# Side-chain swaps in a minibinder against a Thermaceae DUF4398 protein

The starting design was a 69-residue minibinder with three helices and a long, aspartate-rich loop, set against a mostly helical site on a DUF4398 domain-containing protein from Thermaceae. Nothing was measured: every structure and binding effect here is a computational prediction.

Target: MKQLLWIPLVLGLALAQTPIPTPVQSPAQRSEQRLAQKATQEMAKAQAAKSYLQGLRLGNTPAWLSQGDALLTKAQSDLQAQRYFAAKERADAAKKIYEAALILNGQPLGRTTKKATRPDKSAEQAYRAQQKVGRLEAELAYYRNNNSSVRHLLGAAKGLQTNQPEVARKLAEAGLDIIKADRGF

Starting design: SQSALDALFAAAARQVADQGSPDFLRALFASDDDDDDDDDDDDDDEDSRRAQEILQQIADRFLRRFASQ

Predicted structure:
Amino acid sequence: MKQLLWIPLVLGLALAQTPIPTPVQSPAQRSEQRLAQKATQEMAKAQAAKSYLQGLRLGNTPAWLSQGDALLTKAQSDLQAQRYFAAKERADAAKKIYEAALILNGQPLGRTTKKATRPDKSAEQAYRAQQKVGRLEAELAYYRNNNSSVRHLLGAAKGLQTNQPEVARKLAEAGLDIIKADRGF
Amino acid sequence: SQSALDALFAAAARQVADQGSPDFLRALFASDDDDDDDDDDDDDDEDSRRAQEILQQIADRFLRRFASQ
């Protein structure tokens, strides 16, 4: 019986000369594919930051650095399970932890800003760090996140925000990414 | 497939390490700062273009092998 349903379609194609429609991805499929692409790119960036840090063989290895490796392991598990949003956020958190370690060790891995001539750059850095630390503390409480890694990053960022504001900011941003990954949005 | 993901990202890390310059690393780490620090990515330069090409190549390899089919 299946064969009889195709005869009209074949005849119609011969007469109309219209191209056979190809399947089009739905908006949800395109969104998931973009998330998978983004998660893969963040994983690549995080692995590159880790490899660069290891190649420098720096002697200043802070206690929070190992959380980067744990986050990468989780992010790979998320990729295998097609949890692309969580993978993206955990990979980005790991990248920020490795960047924080590089900055702590005198590696200026920031963007060159066109506003580098601002007279109060250190005050702006301190303000941004305080904003991110405050936001991390607020979101940790609001979402009732019980992840001990987030609490550790918050404590480390609070201890660093006065003397190492760019390091503190990166750690706080990593904590915010972990909360997003744990929450799923 | 865990060992295949490890191999993919190990190759990616080696590809990036071969580029090794501070300017390339800056371009590679160019803003996914989510919460927007007002950092303008001021580049249009060769390092930014090369970093995006490498990231796109890695993403395409992942999608072909693990995400679609």

The binder's first helix lay against target Thr40, Met43, Ala44, Gln76, Leu79 and Gln80, and its second against Ala49, Tyr52 and Leu109. The third ran along the target from Gln33 to Lys45 and reached Leu79 and Tyr84, while the loop formed salt bridges with lysines and an arginine.

Each candidate was built from the template, the best design at that point, and compared with it. Swapped residues are always the binder's.

## Asp41 to Arg, Ala59 to Phe

Loop residue Asp41 grazed target Arg111, and Ala59 in the third helix packed against target Gln37 and Thr40. Predicted binding after these swaps was sharply reduced, with no reliable pose. A phenyl ring may not fit where a methyl group had sat, and the new arginine may have repelled Arg111.

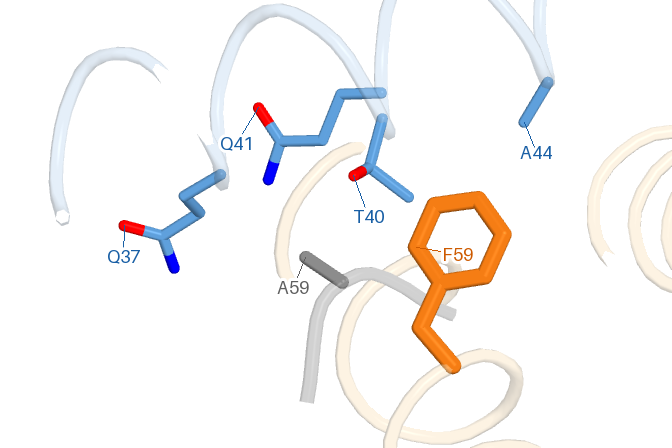
Ala59 to Phe, overlaid on the template's pose near target Gln37, Thr40, Gln41 and Ala44, with the old side chain gray, the new one orange and target residues blue. Dashes in these pictures mark polar contacts in a single prediction; the text counts only contacts that most of the models share.

## Arg26 to Met, Phe29 to Ile, Leu63 to Ile

In the second helix, Arg26 brushed target Gly110 and Thr112, and Phe29 rested on Ala49 and Leu109. Leu63, in the third, lay against target Gln33 and Gln37. This set merited a look because it improved predicted binding, and it became the template.

The pose shifted. Met26 packed on target Tyr52, Ile29 met Ala48, Ala49, Lys95 and Glu99, and Ile63 kept the leucine's partners. Binder Leu5 gained packing on target Gln76, though Gln2 lost its hydrogen bond there and Asp33 approached the like-charged target Glu99. Flexible, nonpolar methionine plausibly suited the tyrosine ring, but no swap was tested alone.

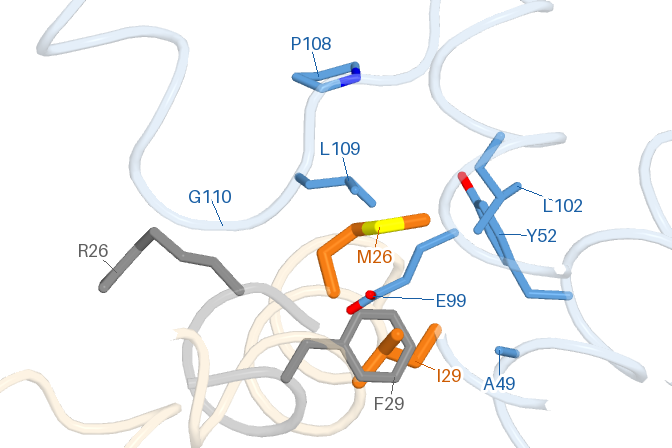
Phe29 to Ile and Arg26 to Met near target Ala49, Tyr52, Glu99 and Leu109.

## Asp6 to Gln, Ser31 to Ala, Phe62 to Leu

Asp6 hydrogen-bonded to target Gln76 and Ser31 to Lys45, while Phe62 in the third helix packed against Thr40, Leu79 and Tyr84. The computed effect on binding was strongly detrimental, and no dependable pose emerged. Losing the serine hydroxyl, the aspartate charge or the aromatic ring could each have contributed.

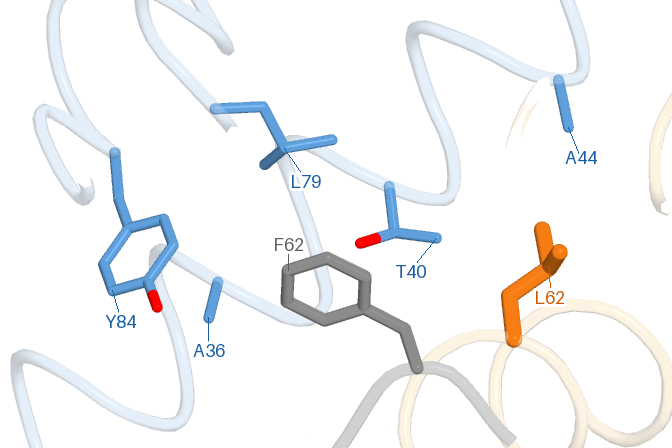
Phe62 to Leu, overlaid on the template's pose near target Thr40, Leu79 and Tyr84.

## Gln2 to Ala, Ala13 to Leu, Phe62 to Met

In the first helix, Gln2 skimmed target Gln76 and Gln80, and Ala13 had no lasting contact. Phe62 occupied the Thr40, Leu79 and Tyr84 patch of the target. Judged against the template, the modelled hold was far looser, and the binder could not be placed with confidence. Methionine, like leucine, may have been a poor substitute for a broad, rigid ring.

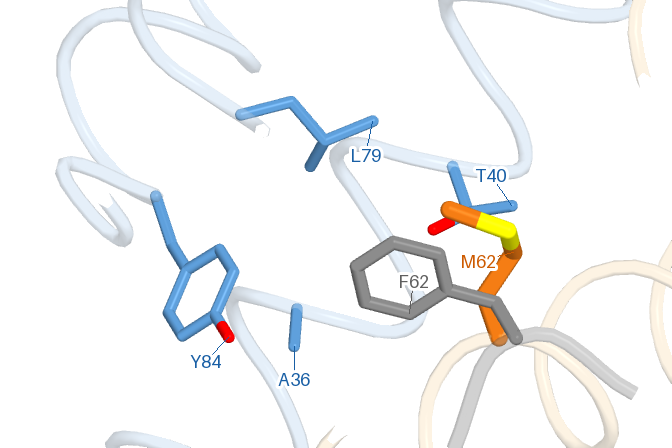
Phe62 to Met, overlaid on the template's pose near target Thr40, Leu79 and Tyr84.

## Phe9 to Ile, Leu55 to Met

Phe9 in the first helix covered target Thr40, Met43 and Leu79, and Leu55 in the third lay along Gln41 and Lys45. Predicted affinity came out far behind the template's, without a trustworthy pose. Both swaps stayed hydrophobic, suggesting that shape mattered at one or both sites.

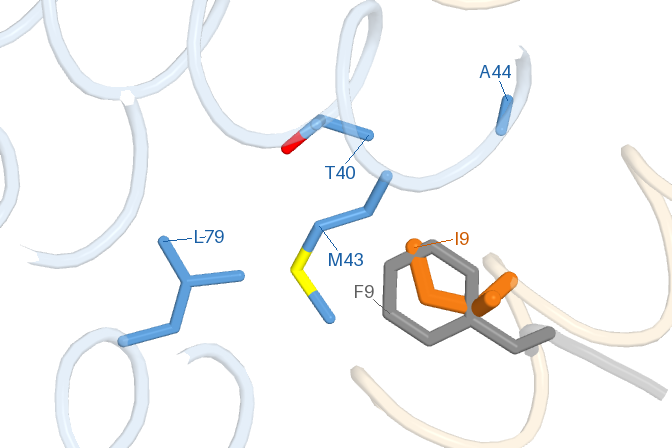
Phe9 to Ile near target Thr40, Met43, Ala44 and Leu79.

## Gln52 to Lys, Phe66 to Val

Neither third-helix residue touched the target consistently. Binding after these swaps was predicted to fall steeply. Lys52 found no partner, and Val66 only grazed target Gln82 and Tyr84. The pose moved, costing Leu5 its packing on target Gln76, Asp6 its hydrogen bond there, and Ser31 its bond to target Lys45. The local contacts did not explain the movement.

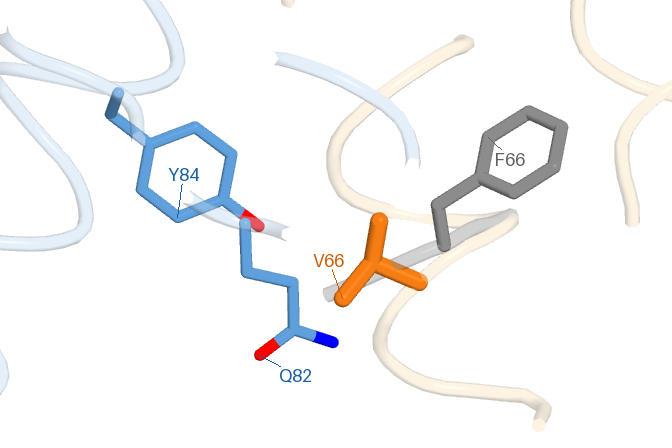
Phe66 to Val near target Gln82 and Tyr84.

## Leu5 to Ser, Gln56 to Thr, Ile63 to Ser

Leu5 packed against target Gln76, Leu79 and Gln80, Gln56 brushed Gln37 and Gln41, and Ile63 lay on Gln33 and Gln37. The combination was notable for severely impairing predicted binding, leaving the pose unresolved. Small, polar serines probably could not cover Leu79 or the glutamines' methylene groups.

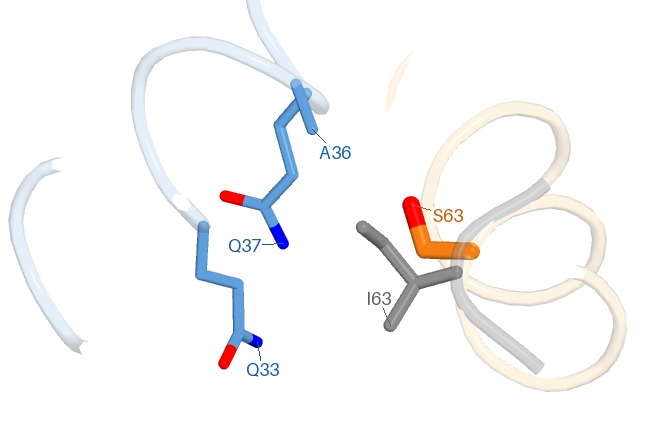
Ile63 to Ser, overlaid on the template's pose near target Gln33, Ala36 and Gln37.

## Gln2 to Ala, Ala13 to Leu

Gln2 had only glancing contact with target Gln76 and Gln80, and Ala13 had no steady partner. The computed effect on binding was favorable, and this candidate became the template.

Ala2 remained peripheral, but Leu13 reached target Ala48. Binder Phe9 added packing on target Ala44, although Asp34 came near the like-charged target Glu173. Leucine likely filled space over the small Ala48, though the two swaps were never separated. The same pair had fared badly alongside Phe62 to Met, which tied that earlier loss to the methionine swap.

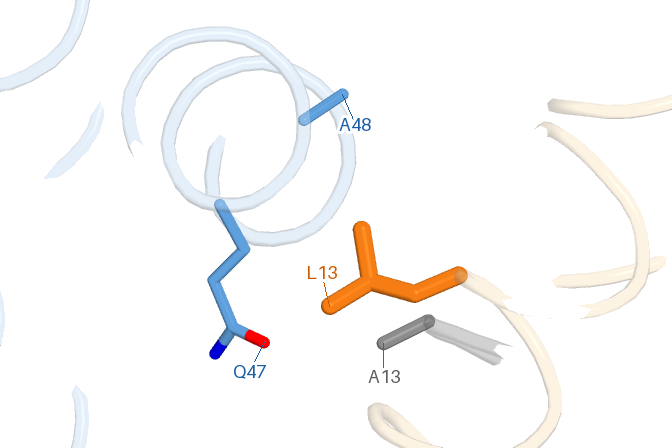
Ala13 to Leu near target Gln47 and Ala48.

## Ala17 to Ser, Ala30 to Asn

Ala17 in the first helix had no regular contact, and Ala30 in the second skimmed target Glu99 and Gly110. Against the template, the modelled hold was much looser. Ser17 grazed target Gln47 and Ser51, and Asn30 hydrogen-bonded to the backbone of target Gly110. However, the pose shifted, and Phe9, Leu13 and the Ser31 backbone lost their respective contacts with target Ala44, Ala48 and Lys45. The new bond apparently could not offset those losses.

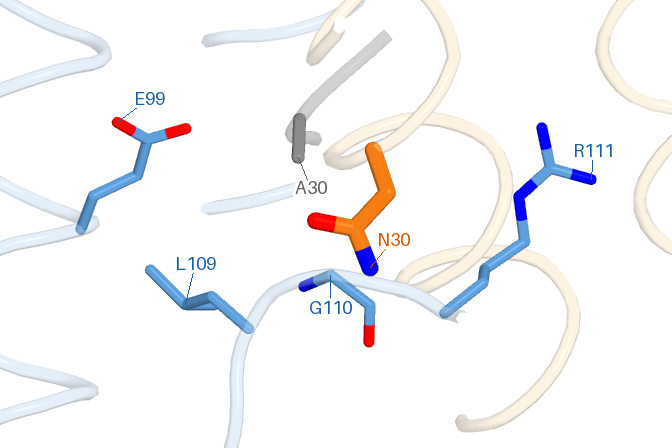
Ala30 to Asn near target Glu99, Leu109, Gly110 and Arg111.

## Leu25 to Met, Leu28 to Val, Phe66 to Val

In the second helix, Leu25 packed on target Tyr52 and Leu28 on Lys45, while Phe66 in the third grazed Gln82. Expected affinity came out well behind the template's.

Met25 met target Ala48 and Tyr52, but Val28 merely brushed Lys45 and Ala48, and Val66 brushed Gln82 and Tyr84. Ile29 gained target Tyr52 but lost its backbone hydrogen bond to Lys95. Gln56 bonded to target Gln41 as Ala59 left it. Valine may have been too short to cover the Lys45 side chain.

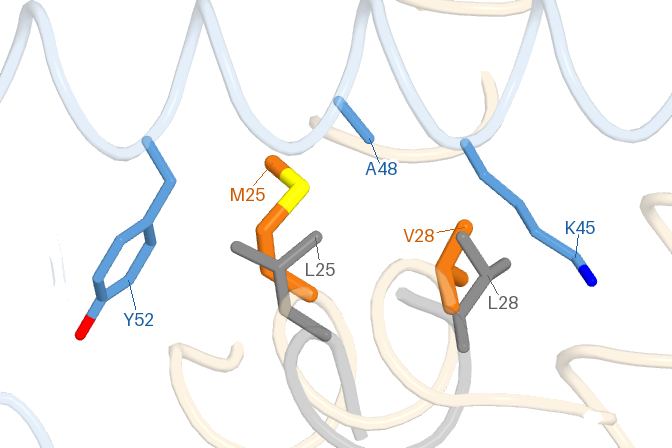
Leu25 to Met and Leu28 to Val near target Lys45, Ala48 and Tyr52.

## Leu5 to Thr, Ala30 to Leu, Gln56 to Asp

Leu5 sat against target Gln76, Leu79 and Gln80. Ala30 lightly touched Glu99 and Gly110, as Gln56 did Gln37 and Gln41. Predicted binding was greatly reduced, with no reliable placement. Threonine may have covered too little at position 5, or leucine may have crowded position 30.

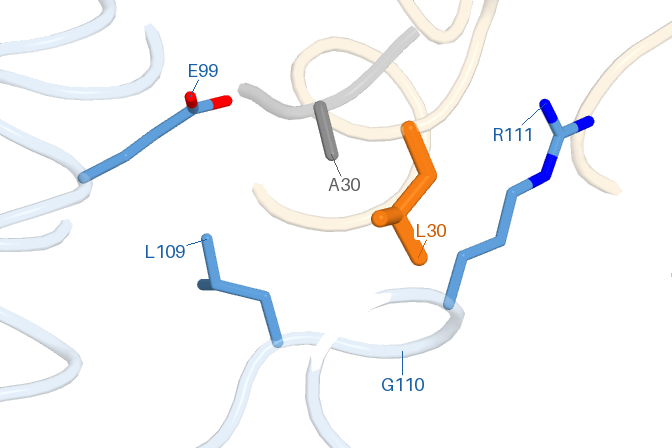
Ala30 to Leu near target Glu99, Leu109, Gly110 and Arg111.

## Ser1 to Leu, Asp43 to Ala, Phe62 to Leu

Ser1 grazed target Gln80, loop residue Asp43 packed against Arg111 in a salt bridge, and Phe62 contacted Thr40, Leu79 and Tyr84. These swaps were of interest because they badly impaired computed binding, giving no credible pose. Removing the charge partner of Arg111 may have compounded the loss of the ring.

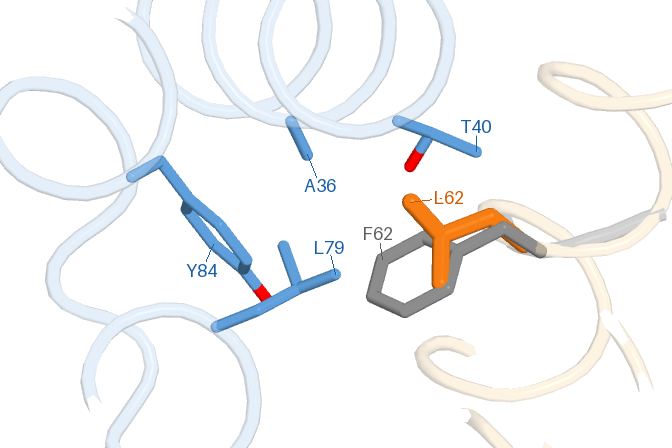
Phe62 to Leu, overlaid on the template's pose near target Ala36, Thr40, Leu79 and Tyr84.

## Ala10 to Gln, Leu25 to Met, Phe62 to Met

Ala10 had no stable contact, Leu25 leaned on target Tyr52, and Phe62 sat against Thr40, Leu79 and Tyr84. The predicted effect was highly detrimental, and the pose was uncertain. Methionine at position 62 was the likeliest cause, given its earlier result.

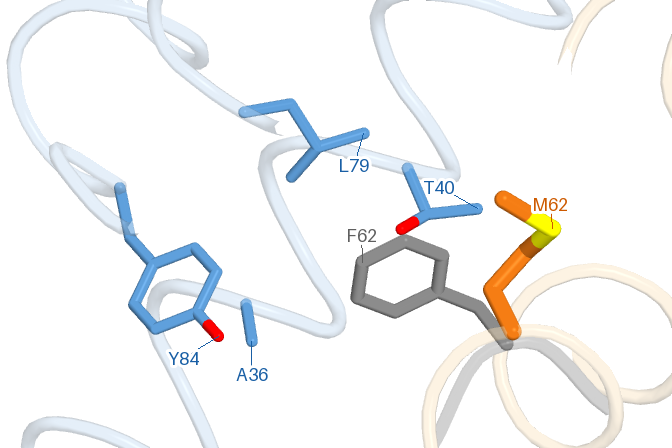
Phe62 to Met near target Ala36, Thr40, Leu79 and Tyr84.

## Phe9 to Ile, Val16 to Phe

Phe9 now spanned target Thr40, Met43, Ala44, Gln47 and Leu79, whereas Val16 made no consistent contact. The modelled hold was far looser than the template's, with no settled pose. Isoleucine probably could not span the same surface, and added bulk at position 16 may have disturbed the binder's own packing.

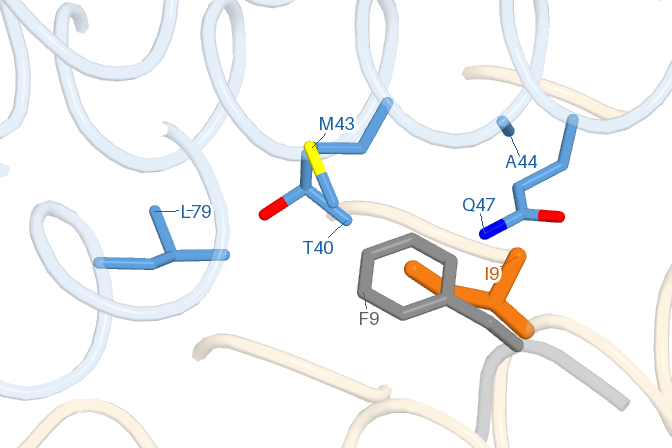
Phe9 to Ile near target Thr40, Met43, Ala44, Gln47 and Leu79.

## Ala30 to Asn, Ser31 to Met

Ala30 brushed target Glu99 and Gly110, and Ser31 hydrogen-bonded to Lys45 through both backbone and side chain. Computed affinity came out far behind, and no convincing pose was found. Methionine lacks the hydroxyl that engaged the lysine, and asparagine may again have fitted poorly.

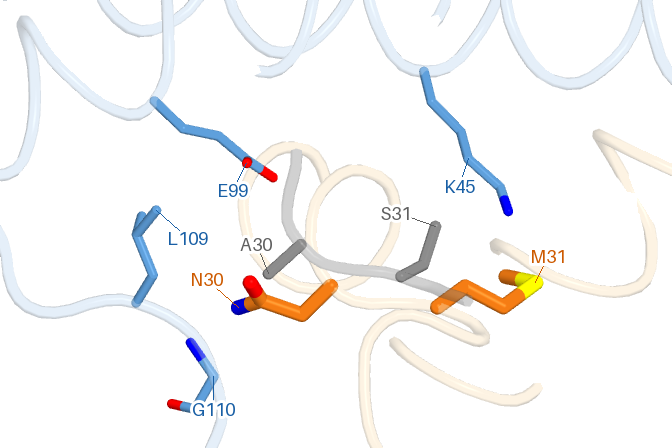
Ala30 to Asn and Ser31 to Met near target Lys45, Glu99, Leu109 and Gly110.

## Leu13 to Ile, Asp37 to Lys, Asp60 to Thr

Leu13 packed on target Ala48, while Asp37 in the loop grazed Arg128 and Asp60 in the third helix grazed Gln37. Predicted binding after these swaps dropped sharply.

Ile13 met target Gln47 and Ala48, but Lys37 and Thr60 had no lasting partners. In the shifted pose, binder Asp36 formed a salt bridge with target Arg169 and Asp47 packed on Arg111, while Ile29 lost its backbone bond to target Lys95. The contacts did not account for so large a drop, though lysine may have been unwelcome near Arg128.

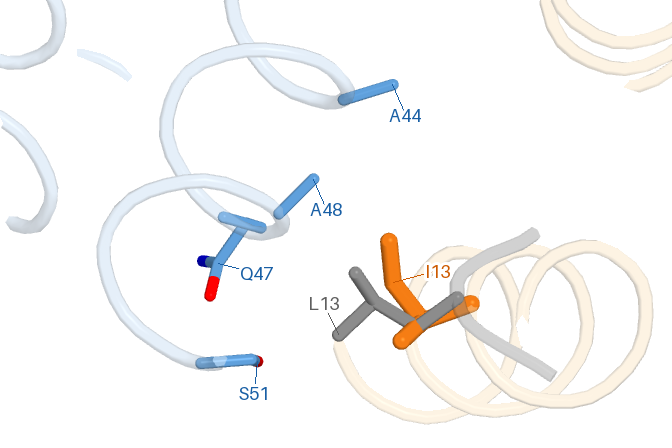
Leu13 to Ile near target Ala44, Gln47, Ala48 and Ser51.

## Phe62 to Met, Ile63 to Val

Phe62 packed against target Thr40, Leu79 and Tyr84, and Ile63 against Gln33 and Gln37. The pair deserved attention for greatly impairing modelled binding, with no dependable pose. Shortening Ile63 may have added to the cost of losing the neighboring ring.

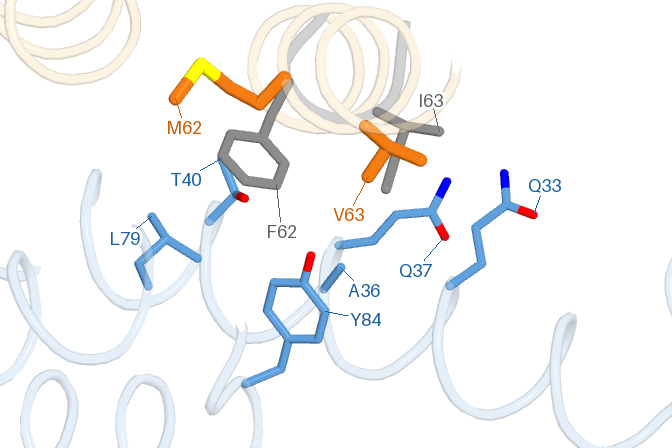
Ile63 to Val and Phe62 to Met near target Gln33, Gln37, Thr40, Leu79 and Tyr84.

## Phe9 to Ser, Asp40 to Tyr

Phe9 covered target Thr40, Met43, Ala44, Gln47 and Leu79, while loop residue Asp40 had no steady partner. The predicted effect on binding was severely detrimental, and the binder had no reliable placement. Serine likely left that largely nonpolar patch uncovered.

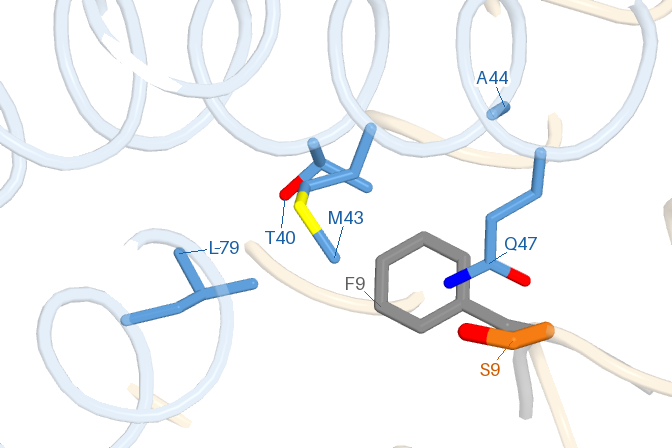
Phe9 to Ser, overlaid on the template's pose near target Thr40, Met43, Ala44, Gln47 and Leu79.

## The final template

The best design carried Gln2 to Ala, Ala13 to Leu, Arg26 to Met, Phe29 to Ile and Leu63 to Ile. It was predicted to bind far better than the start, with a confidently modelled interface.

Final design: SASALDALFAAALRQVADQGSPDFLMALIASDDDDDDDDDDDDDDEDSRRAQEILQQIADRFIRRFASQ

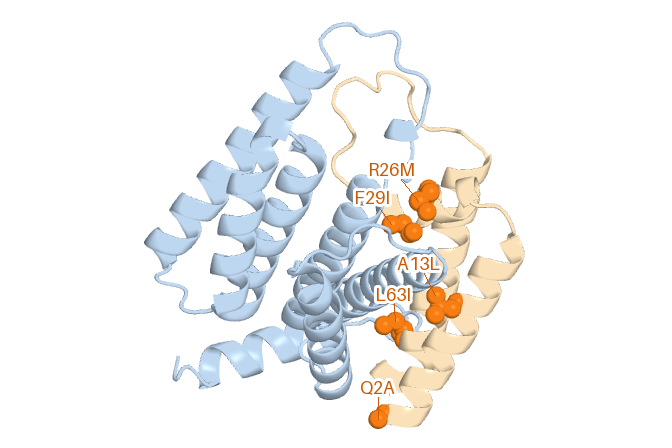
The whole final complex, with the target pale blue, the binder pale orange and side chains that differ from the start as orange spheres.

## What the target wants from a binder

The predictions favored phenylalanine at binder positions 9 and 62, over the target surface formed by Thr40, Met43, Ala44, Leu79 and Tyr84. Every candidate replacing either ring fared far worse, although only Phe62 to Met was isolated.

Around those rings, the favored design used aliphatic side chains: Leu5 on target Leu79, Leu13 and Ile29 on Ala48, Leu25 and Met26 on Tyr52, Leu28 and Leu55 on Lys45, and Ile63 on Gln33 and Gln37. Its polar contacts included Asp6 with target Gln76, Ser31 with Lys45, and the Ile29 backbone with Lys95. Loop aspartates 32, 33 and 43 paired with target Lys38, Lys95, Lys170 and Arg111.

On evidence from combined swaps, the predictions argued against enlarging Ala30 or Ala59, shrinking the packing residues or making them polar, removing the Ser31 hydroxyl, and putting positive charge in the loop near the target's arginines.